# A three-helix minibinder on a diatom Roadblock/LAMTOR2 domain

The target is a Roadblock/LAMTOR2 domain-containing protein from diatoms (Bacillariophyta), and the sequence used may be one domain of a longer chain. The binder is a 69-residue minibinder with three helices. Structures and outcomes alike were computed, not measured: each change was judged on a predicted model of the complex and on how well its interface scored. Whether any of these designs binds in reality is unknown.

Target sequence: MAHNQVNEIDELLKDLKKTPGFKAYLILNSDGIVIRWDQVGKQMSYQRAVQHAHHITELYIKSKAHVQELFDPQDRHVENVRVRTEEYEMIISSCGAFTLAVFQEDGRKAESALAEAEAVVV

Starting design: MSEEEKKFSKEEKLIRRILEGLENLDAETVEDMEDVAKYMLEMGLKEQPKSKEEYRKLVKEAKEWKKNR

Backbone model:
């Protein structure tokens, strides 16, 4: 029974890696320890993943603190933090003791480029 | 709904399912994952295990390392 839980998570992570534009993910525990990570292409070293985890943790904690000051107590739960740049998007979510950070290509840019390329060819 | 909006909705659901799965892990399983991570950091190992057998080997190595340190 417990072994099927890990297999289900591994299958979900495989599905995450297949999403269009996927670049990388990190999973952190409550102490900020990186317990899973992966990226497309070049393999990210654990040491580099730890560096990212530090910045991700700090960004997420500060975002939550500011949101908690802005809203009424019943609406202070932060489900995720999204940072979108010209080229990339980072999504940080947590549940209980775990944090998942996902790095991906901006889907709006990729989708728009594909649509433009198809229009030109046709 | 645009294809981009469908993608984001699907991603959010997938992220939530992963996090819920992690929270449902028993404590022993979580400890194994944490022990392996700490062991990899201490030993300078860079690559995650590629198979279940390689992972189980790492768990055994990590627990032996922890016992002796």
């Amino acid at each position: 029974m417990a072994h099927n839980q890990v297999n289900e998570i591994d299958e979900l992570l495989k599905d995450l890696k297949k999403t269009p534009g996927f670049k990388a993910y990190l999973i952190l525990n409550s102490d900020g320890i990186v317990i899973r990570w992966d990226q497309v292409g070049k393999q990210m070293s654990y040491q580099r993943a730890v560096q990212h985890a530090h910045h991700i943790t700090e960004l997420y904690i500060k975002s939550k603190a500011h949101v908690q000051e802005l809203f009424d107590p019943q609406d202070r739960h932060v489900e995720n933090v999204r940072v979108r740049t010209e080229e990339y998007e980072m999504i940080i979510s947590s549940c209980g003791a775990f944090t998942l950070a996902v790095f991906q290509e901006d889907g709006r840019k990729a989708e728009s480029a594909l649509a433009e390329a198809e229009a030109v060819v046709v | 709904m645009s294809e981009e909006e469908k993608k984001f909705s699907k991603e959010e659901k997938l992220i939530r399912r992963i996090l819920e799965g992690l929270e449902n892990l028993d404590a022993e399983t979580v400890e194994d994952m944490e022990d392996v991570a700490k062991y990899m950091l201490e030993m300078g190992l860079k690559e995650q295990p590629k198979s279940k057998e390689e992972y189980r080997k790492l768990v055994k190595e990590a627990k032996e390392w922890k016992k002796n340190r």

The site combines greasy and polar surface. Target helix residues Ile9, Leu12, Leu13 and Leu16 lie beside strand residues Ile27, Ile91, Phe98 and Leu100, forming a broad hydrophobic patch. Around it are polar or charged groups, including the target's Gln5, Asn7, Arg82 and Gln104, and a separate area around Ile35, Trp37 and Tyr46. In the starting model, the binder's first helix covered the hydrophobic patch, while its second helix and the loop after it faced Ile35, Trp37 and Tyr46. Each variant below was compared with the incumbent, the best design up to that point.

## The first helix along the hydrophobic patch

The first variant carried Glu23 to Gln, near the end of the binder's first helix. Glu23 lay against the target's Cys95, Gly96 and Phe98, and its side chain hydrogen-bonded to the backbone of Ala97. Predicted binding was essentially unchanged, and the incumbent stayed. Gln23 kept Cys95 and Gly96 but lost the other two contacts. Glutamine is similar in size to glutamate, so the negative charge probably mattered little here.

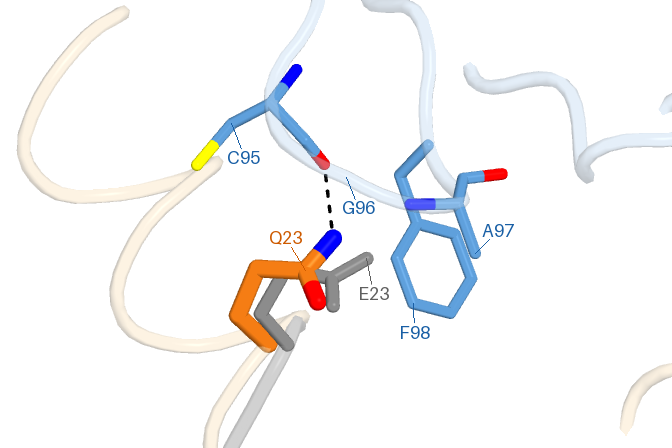
Glu23 to Gln near the target's Cys95, Gly96, Ala97 and Phe98, with the old side chain gray, the new one orange and the target's residues blue. These views use one predicted model apiece and draw its polar contacts as dashes; the discussion ignores those that don't recur across predictions.

The next variant paired Glu11 to Asn with Leu14 to Gln, both on the first helix. Glu11 hydrogen-bonded to the target's Gln104, and Leu14 sat against Leu12, Asp15 and Leu16. Predicted affinity held level, so the incumbent was kept. Asn11 preserved the bond to Gln104, while Gln14 made only slight contact with Asp15, Leu16 and Thr19. Position 14 may lie where a polar side chain is tolerated.

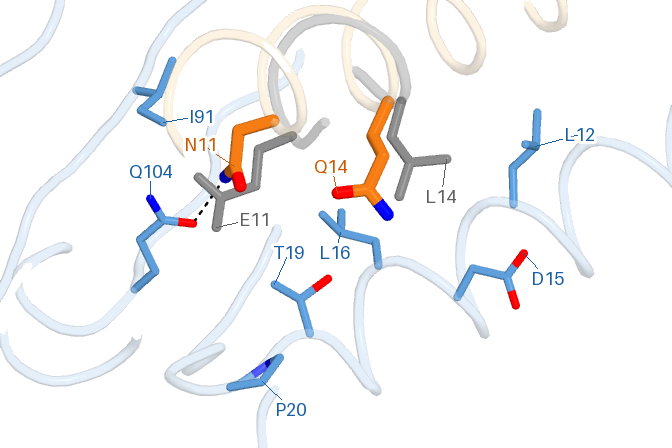
Glu11 to Asn and Leu14 to Gln, with target residues including Leu12, Asp15, Leu16 and Gln104.

Ile18 to Trp was then combined with Lys38 to Val. Ile18, midway along the first helix, was buried against the target's Leu12, Leu13, Leu16 and Leu100; Lys38, on the second helix, lay against Ile33. Predicted binding was much weaker, and the variant was dropped. Trp18 touched more of the target, adding Ile27, but the binder's Leu19 lost Thr99 and Leu100, and Val38 lost Ile33. The bulk of tryptophan may have disturbed its neighbors, though the pair was not separated.

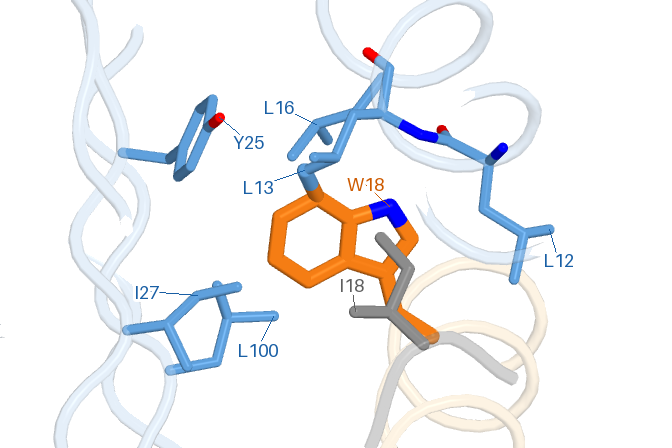
Ile18 to Trp among the target's Leu12, Leu13, Leu16, Ile27 and Leu100.

Another pair joined Ile15 to Val on the first helix with Ala37 to Asp on the second. Ile15 filled space beside the target's Ile91, Leu100 and Val102, and Ala37 made light contact around Ile33, Val34, Ile35 and Tyr46. Predicted affinity decreased, leaving the incumbent in place. Val15 retained only Leu100. Asp37 gained hydrogen bonds to Tyr46, yet the binder's Met40 lost Trp37. One plausible cost is the smaller side chain at 15; another is a charge placed near hydrophobic residues at 37.

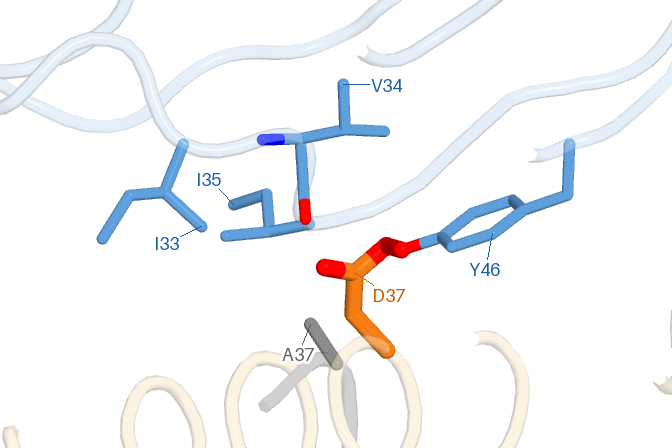
Ala37 to Asp beside the target's Ile33, Val34, Ile35 and Tyr46.

## The second helix, its loop and the third helix

Two mutations came together next: Leu41 to Gly at the end of the second helix, and Lys52 to Tyr on the third. Leu41 rested on the target's Tyr46, and Lys52 hydrogen-bonded to Asn7. Predicted binding was stronger, and this variant became the incumbent. The backbone of Gly41 now hydrogen-bonded to the target's Gln47, Tyr52 lay against Asn7, and the binder's Tyr55 reached Val6. Tyrosine offers an aromatic surface that lysine lacks, but the gain cannot be assigned to either mutation.

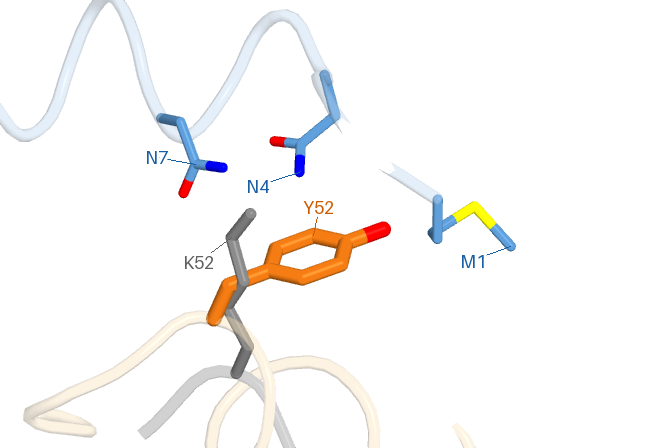
Lys52 to Tyr near the target's Met1, Asn4 and Asn7.

Gln48 to Leu changed the loop between the second and third helices. Gln48 hydrogen-bonded to the target's Arg36 and to the backbone of Trp37, and also lay against the Trp37 side chain. Predicted binding was weaker, so the mutation was not kept. Leu48 made only slight contact with Arg36 and Trp37. Leucine's side chain cannot form hydrogen bonds, which probably accounts for much of the loss.

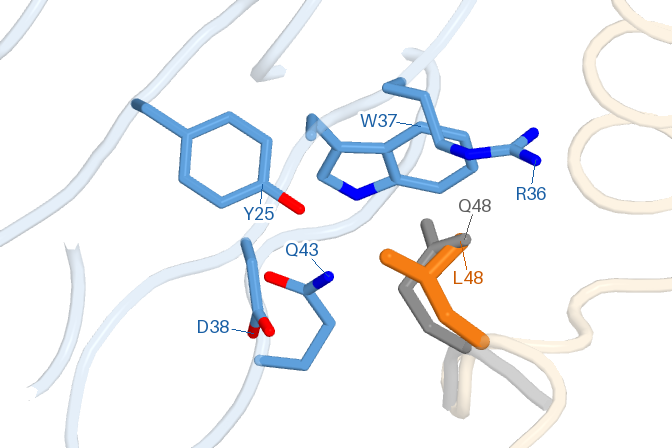
Gln48 to Leu beside the target's Arg36, Trp37, Asp38 and Gln43.

## Around Ile9, Gln43 and Tyr46

Gly21 to Ser, on the first helix, was tried with Glu47 to Asp in the loop. Gly21 lightly touched the target's Ile9, and Glu47 lightly touched Gln43. There was no real change in predicted affinity, and the incumbent remained. Ser21 made fuller contact with Ile9, while Asp47 stayed at the margin near Gln43. Both changes were small in size, which fits the flat result.

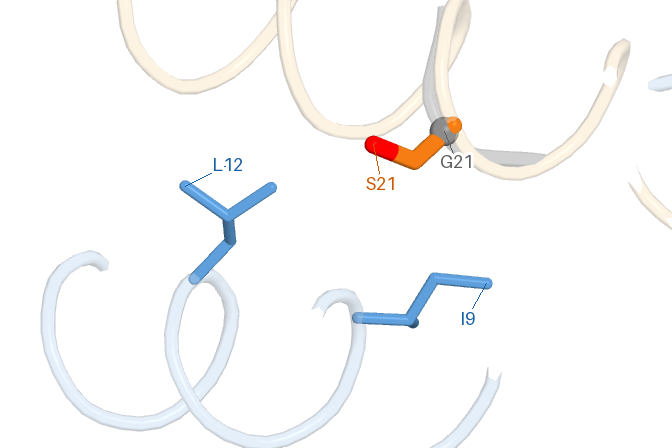
Gly21 to Ser near the target's Ile9 and Leu12.

Position 41 was changed again, this time Gly41 to Met alone. The backbone of Gly41 hydrogen-bonded to the target's Gln47. Predicted affinity decreased, and glycine stayed. Met41 lay against Tyr46, but the bond to Gln47 disappeared, as did the contacts of the binder's Tyr52 with Asn7 and Tyr55 with Val6. A large side chain probably fits poorly at this spot.

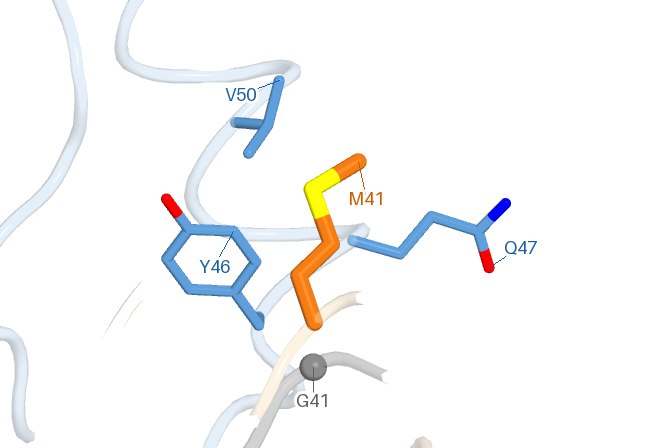
Gly41 to Met beside the target's Tyr46, Gln47 and Val50.

## The outer edges, at Arg82 and Ile33

Phe8 to Trp lay near the start of the first helix, where Phe8 sat against the target's Arg82. Predicted binding was about the same, and the variant was set aside. Trp8 shifted to a slight contact with Glu79, and the binder's Glu23 lost its contacts with Phe98. Both side chains are large and aromatic, which may be why the swap made little difference.

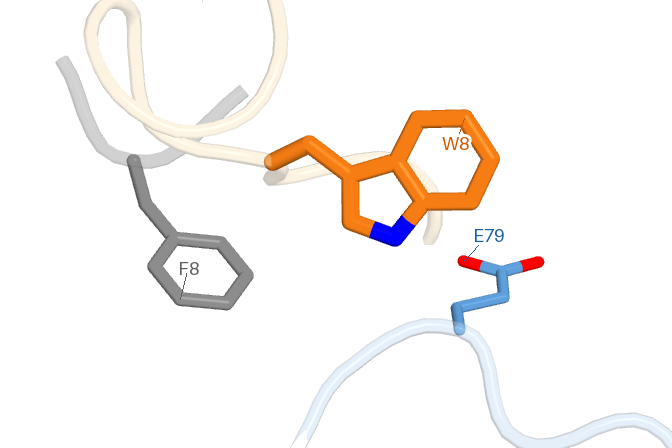
Phe8 to Trp near the target's Glu79.

Lys38 to Arg altered the second helix where Lys38 lay along the target's Ile33. Predicted affinity did not move appreciably, and the incumbent stood. Arg38 made slight contacts with Ile33 and Tyr46. The positive charge was retained, and little seems to have depended on the exact side chain.

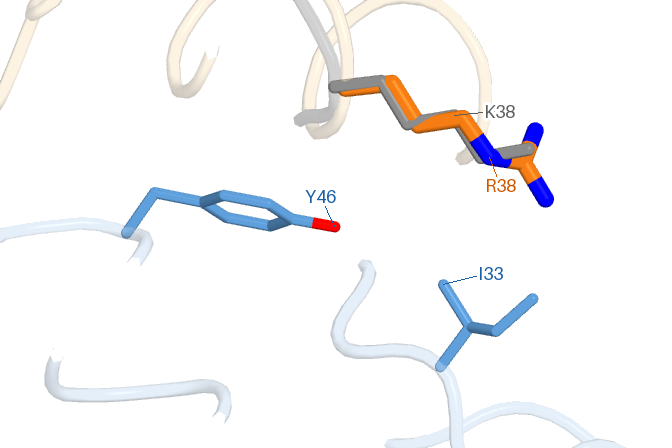
Lys38 to Arg near the target's Ile33 and Tyr46.

## The hydrophobic center by Phe98

Leu19 to Val was paired with Lys38 to Leu. On the first helix, Leu19 was surrounded by the target's Ser93, Ser94, Cys95, Phe98, Thr99 and Leu100; Lys38 again lay against Ile33. Predicted binding was close to unchanged, so the pair was not adopted. Val19 kept only Cys95, and Leu38 had no lasting contact. The lost contacts would suggest a penalty, and the model does not show why none appeared.

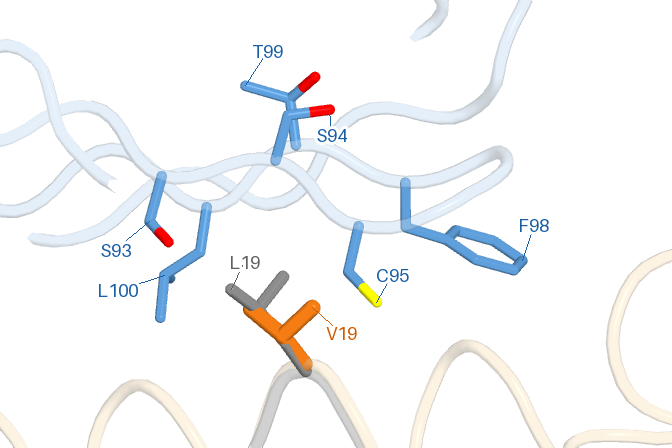
Leu19 to Val among the target's Ser93, Ser94, Cys95, Phe98, Thr99 and Leu100.

Leu22 to Tyr came a turn further along the same helix. Leu22 lay against the target's Ile9, Ile27 and Phe98. Predicted affinity increased, and this variant became the new incumbent. Tyr22 kept all three contacts and added Ile35, although the binder's Glu23 lost its contacts with Cys95 and Phe98. The larger aromatic side chain probably covered more of the hydrophobic surface.

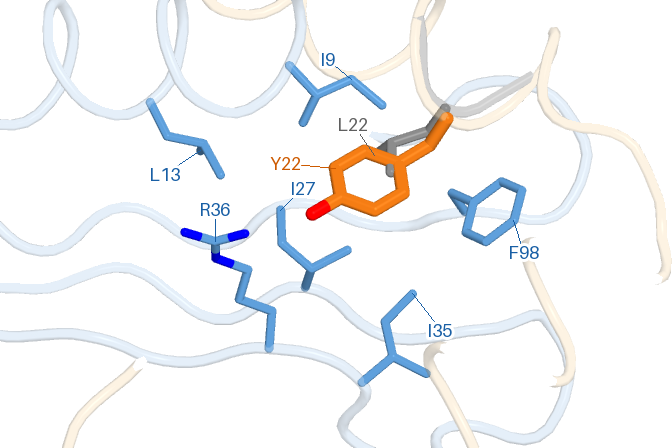
Leu22 to Tyr beside the target's Ile9, Ile27, Ile35 and Phe98.

## The loop by Met44 and the helix by Asn29

Lys46 to Tyr changed the loop after the second helix, where Lys46 lay against the target's Gln43, Met44 and Ser45. Predicted binding was weaker, and lysine was retained. Tyr46 of the binder kept Gln43 and Ser45 but lost Met44, and the Gly41 backbone bond to Gln47 was lost too. A new salt bridge between the binder's Glu4 and the target's Arg84 did not make up for this. The bulkier ring may have unsettled the loop.

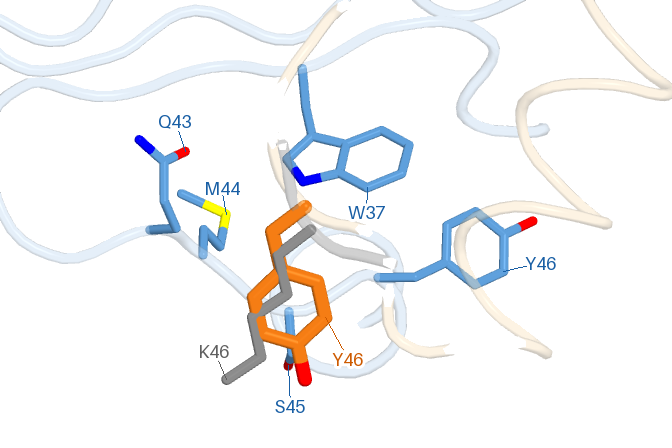
Lys46 to Tyr near the target's Gln43, Met44 and Ser45.

Glu34 to Gln was made on the second helix. Glu34 hydrogen-bonded to the target's Asn29 and lay against Ile35. Predicted affinity was practically the same, and the incumbent was unchanged. Gln34 kept both contacts, so the negative charge itself was probably not important.

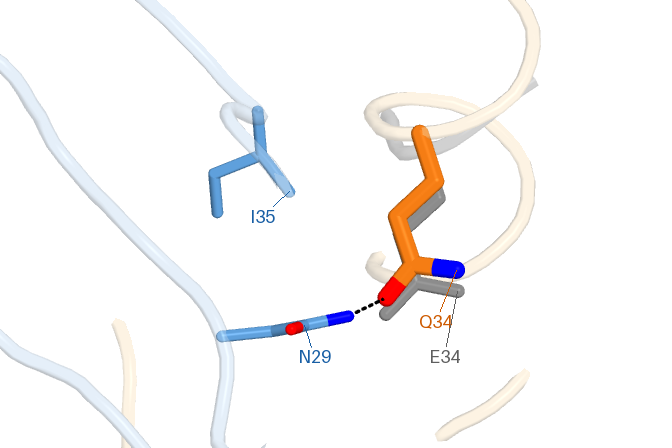
Glu34 to Gln beside the target's Asn29 and Ile35.

## The two ends of the first helix

Lys7 to Ile was placed near the start of the first helix, where Lys7 had no lasting contact in the incumbent. Predicted binding stayed level, and the mutation was not taken up. Ile7 only grazed the target's Glu111, consistent with a position at the edge of the interface.

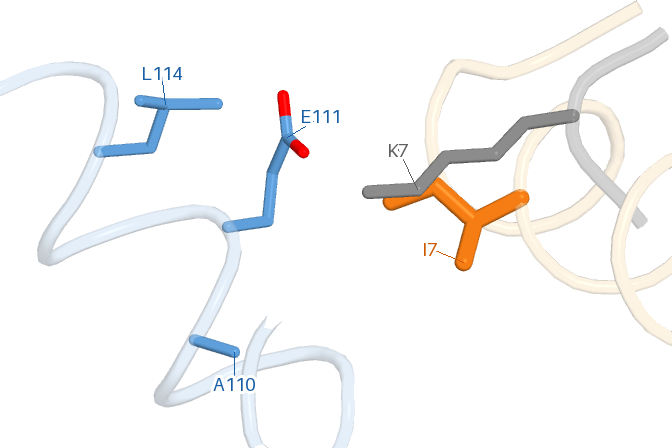
Lys7 to Ile near the target's Ala110, Glu111 and Leu114.

Leu25 to Ala, just past the first helix, was combined with Glu47 to Tyr in the later loop. Leu25 lay against the target's Gln5 and Ile9, while Glu47 lightly touched Gln43. Predicted affinity decreased, and the incumbent held. Ala25 made only slight contact with Gln5, whereas Tyr47 gained fuller contact with Gln43. Lost hydrophobic bulk at 25 is a likely contributor, but the two mutations were not tested apart.

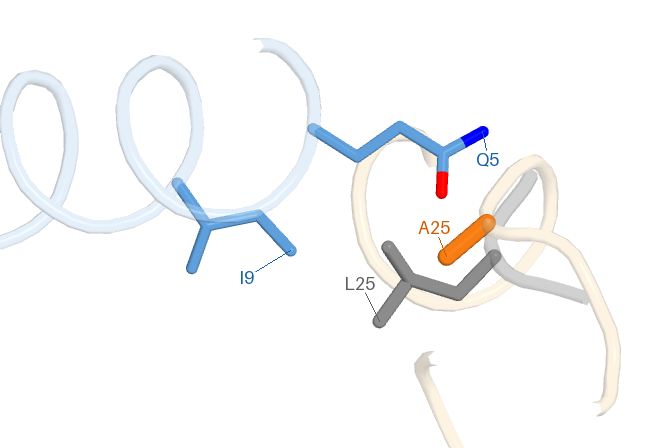
Leu25 to Ala beside the target's Gln5 and Ile9.

Glu4 to Phe was joined with Tyr22 to Leu, both on the first helix. Glu4 sat close to the target's Glu111, a pairing of like charges, and Tyr22 covered Ile9, Ile27, Ile35 and Phe98. Predicted binding was weaker, and the variant was rejected. Phe4 lay against Glu111 and Leu114, but Leu22 lost Ile35. The smaller side chain at 22 probably hurt, while the effect of Phe4 alone remains unknown.

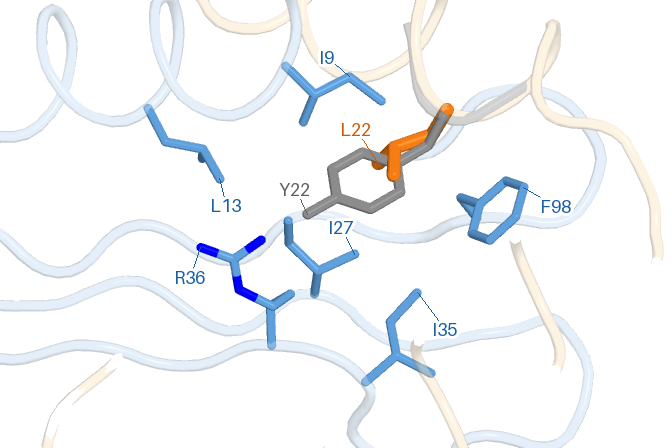
Tyr22 to Leu among the target's Ile9, Ile27, Ile35 and Phe98.

The overall best design therefore carried Leu22 to Tyr, Leu41 to Gly and Lys52 to Tyr, and its predicted binding was much stronger than that of the starting design.

Final design: MSEEEKKFSKEEKLIRRILEGYENLDAETVEDMEDVAKYMGEMGLKEQPKSYEEYRKLVKEAKEWKKNR

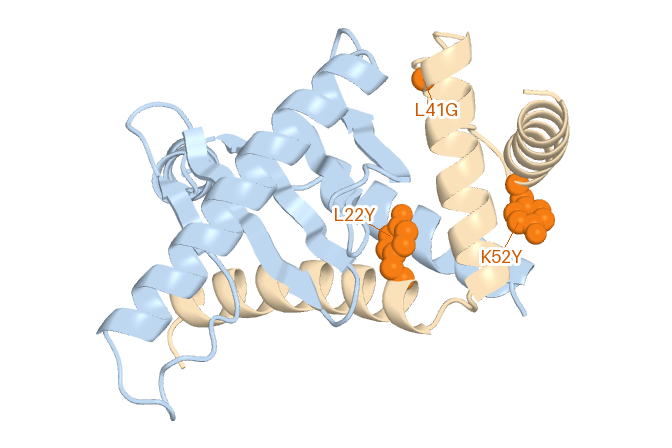
The whole final complex, with the target pale blue, the binder pale orange and the side chains that differ from the start shown as orange spheres.

## What this target wants from a binder

The predictions favored a first helix that covered the target's hydrophobic patch with well-fitted side chains. Position 22 gave the clearest lesson: tyrosine was predicted to bind better than leucine, and the variant that restored leucine, alongside Phe4, was weaker. Isoleucine at 15 and 18 and leucine at 25 remain the favored choices, but each alternative was tested with a second mutation, so their separate value is uncertain. Contact counts alone were a poor guide: Trp18 gained contacts in a much weaker variant, and Val19 lost many without a clear penalty.

Near the target's Trp37 and Gln47, the needs were different. Position 48 favored glutamine, which can hydrogen-bond, over leucine. Position 41 favored glycine over methionine, and position 46 favored lysine over tyrosine. Tyrosine at 52 belonged to an improved pair, but its own contribution was never isolated.

Positions 7, 8, 23 and 34 tolerated the single changes tried, and 38 tolerated arginine, so they may offer room for adjusting other properties. The predictions advise against crowding position 41 or replacing the hydrogen-bonding side chain at 48 with a greasy one, and they urge caution about trimming the hydrophobic side chains at 15 and 25 or enlarging the one at 18.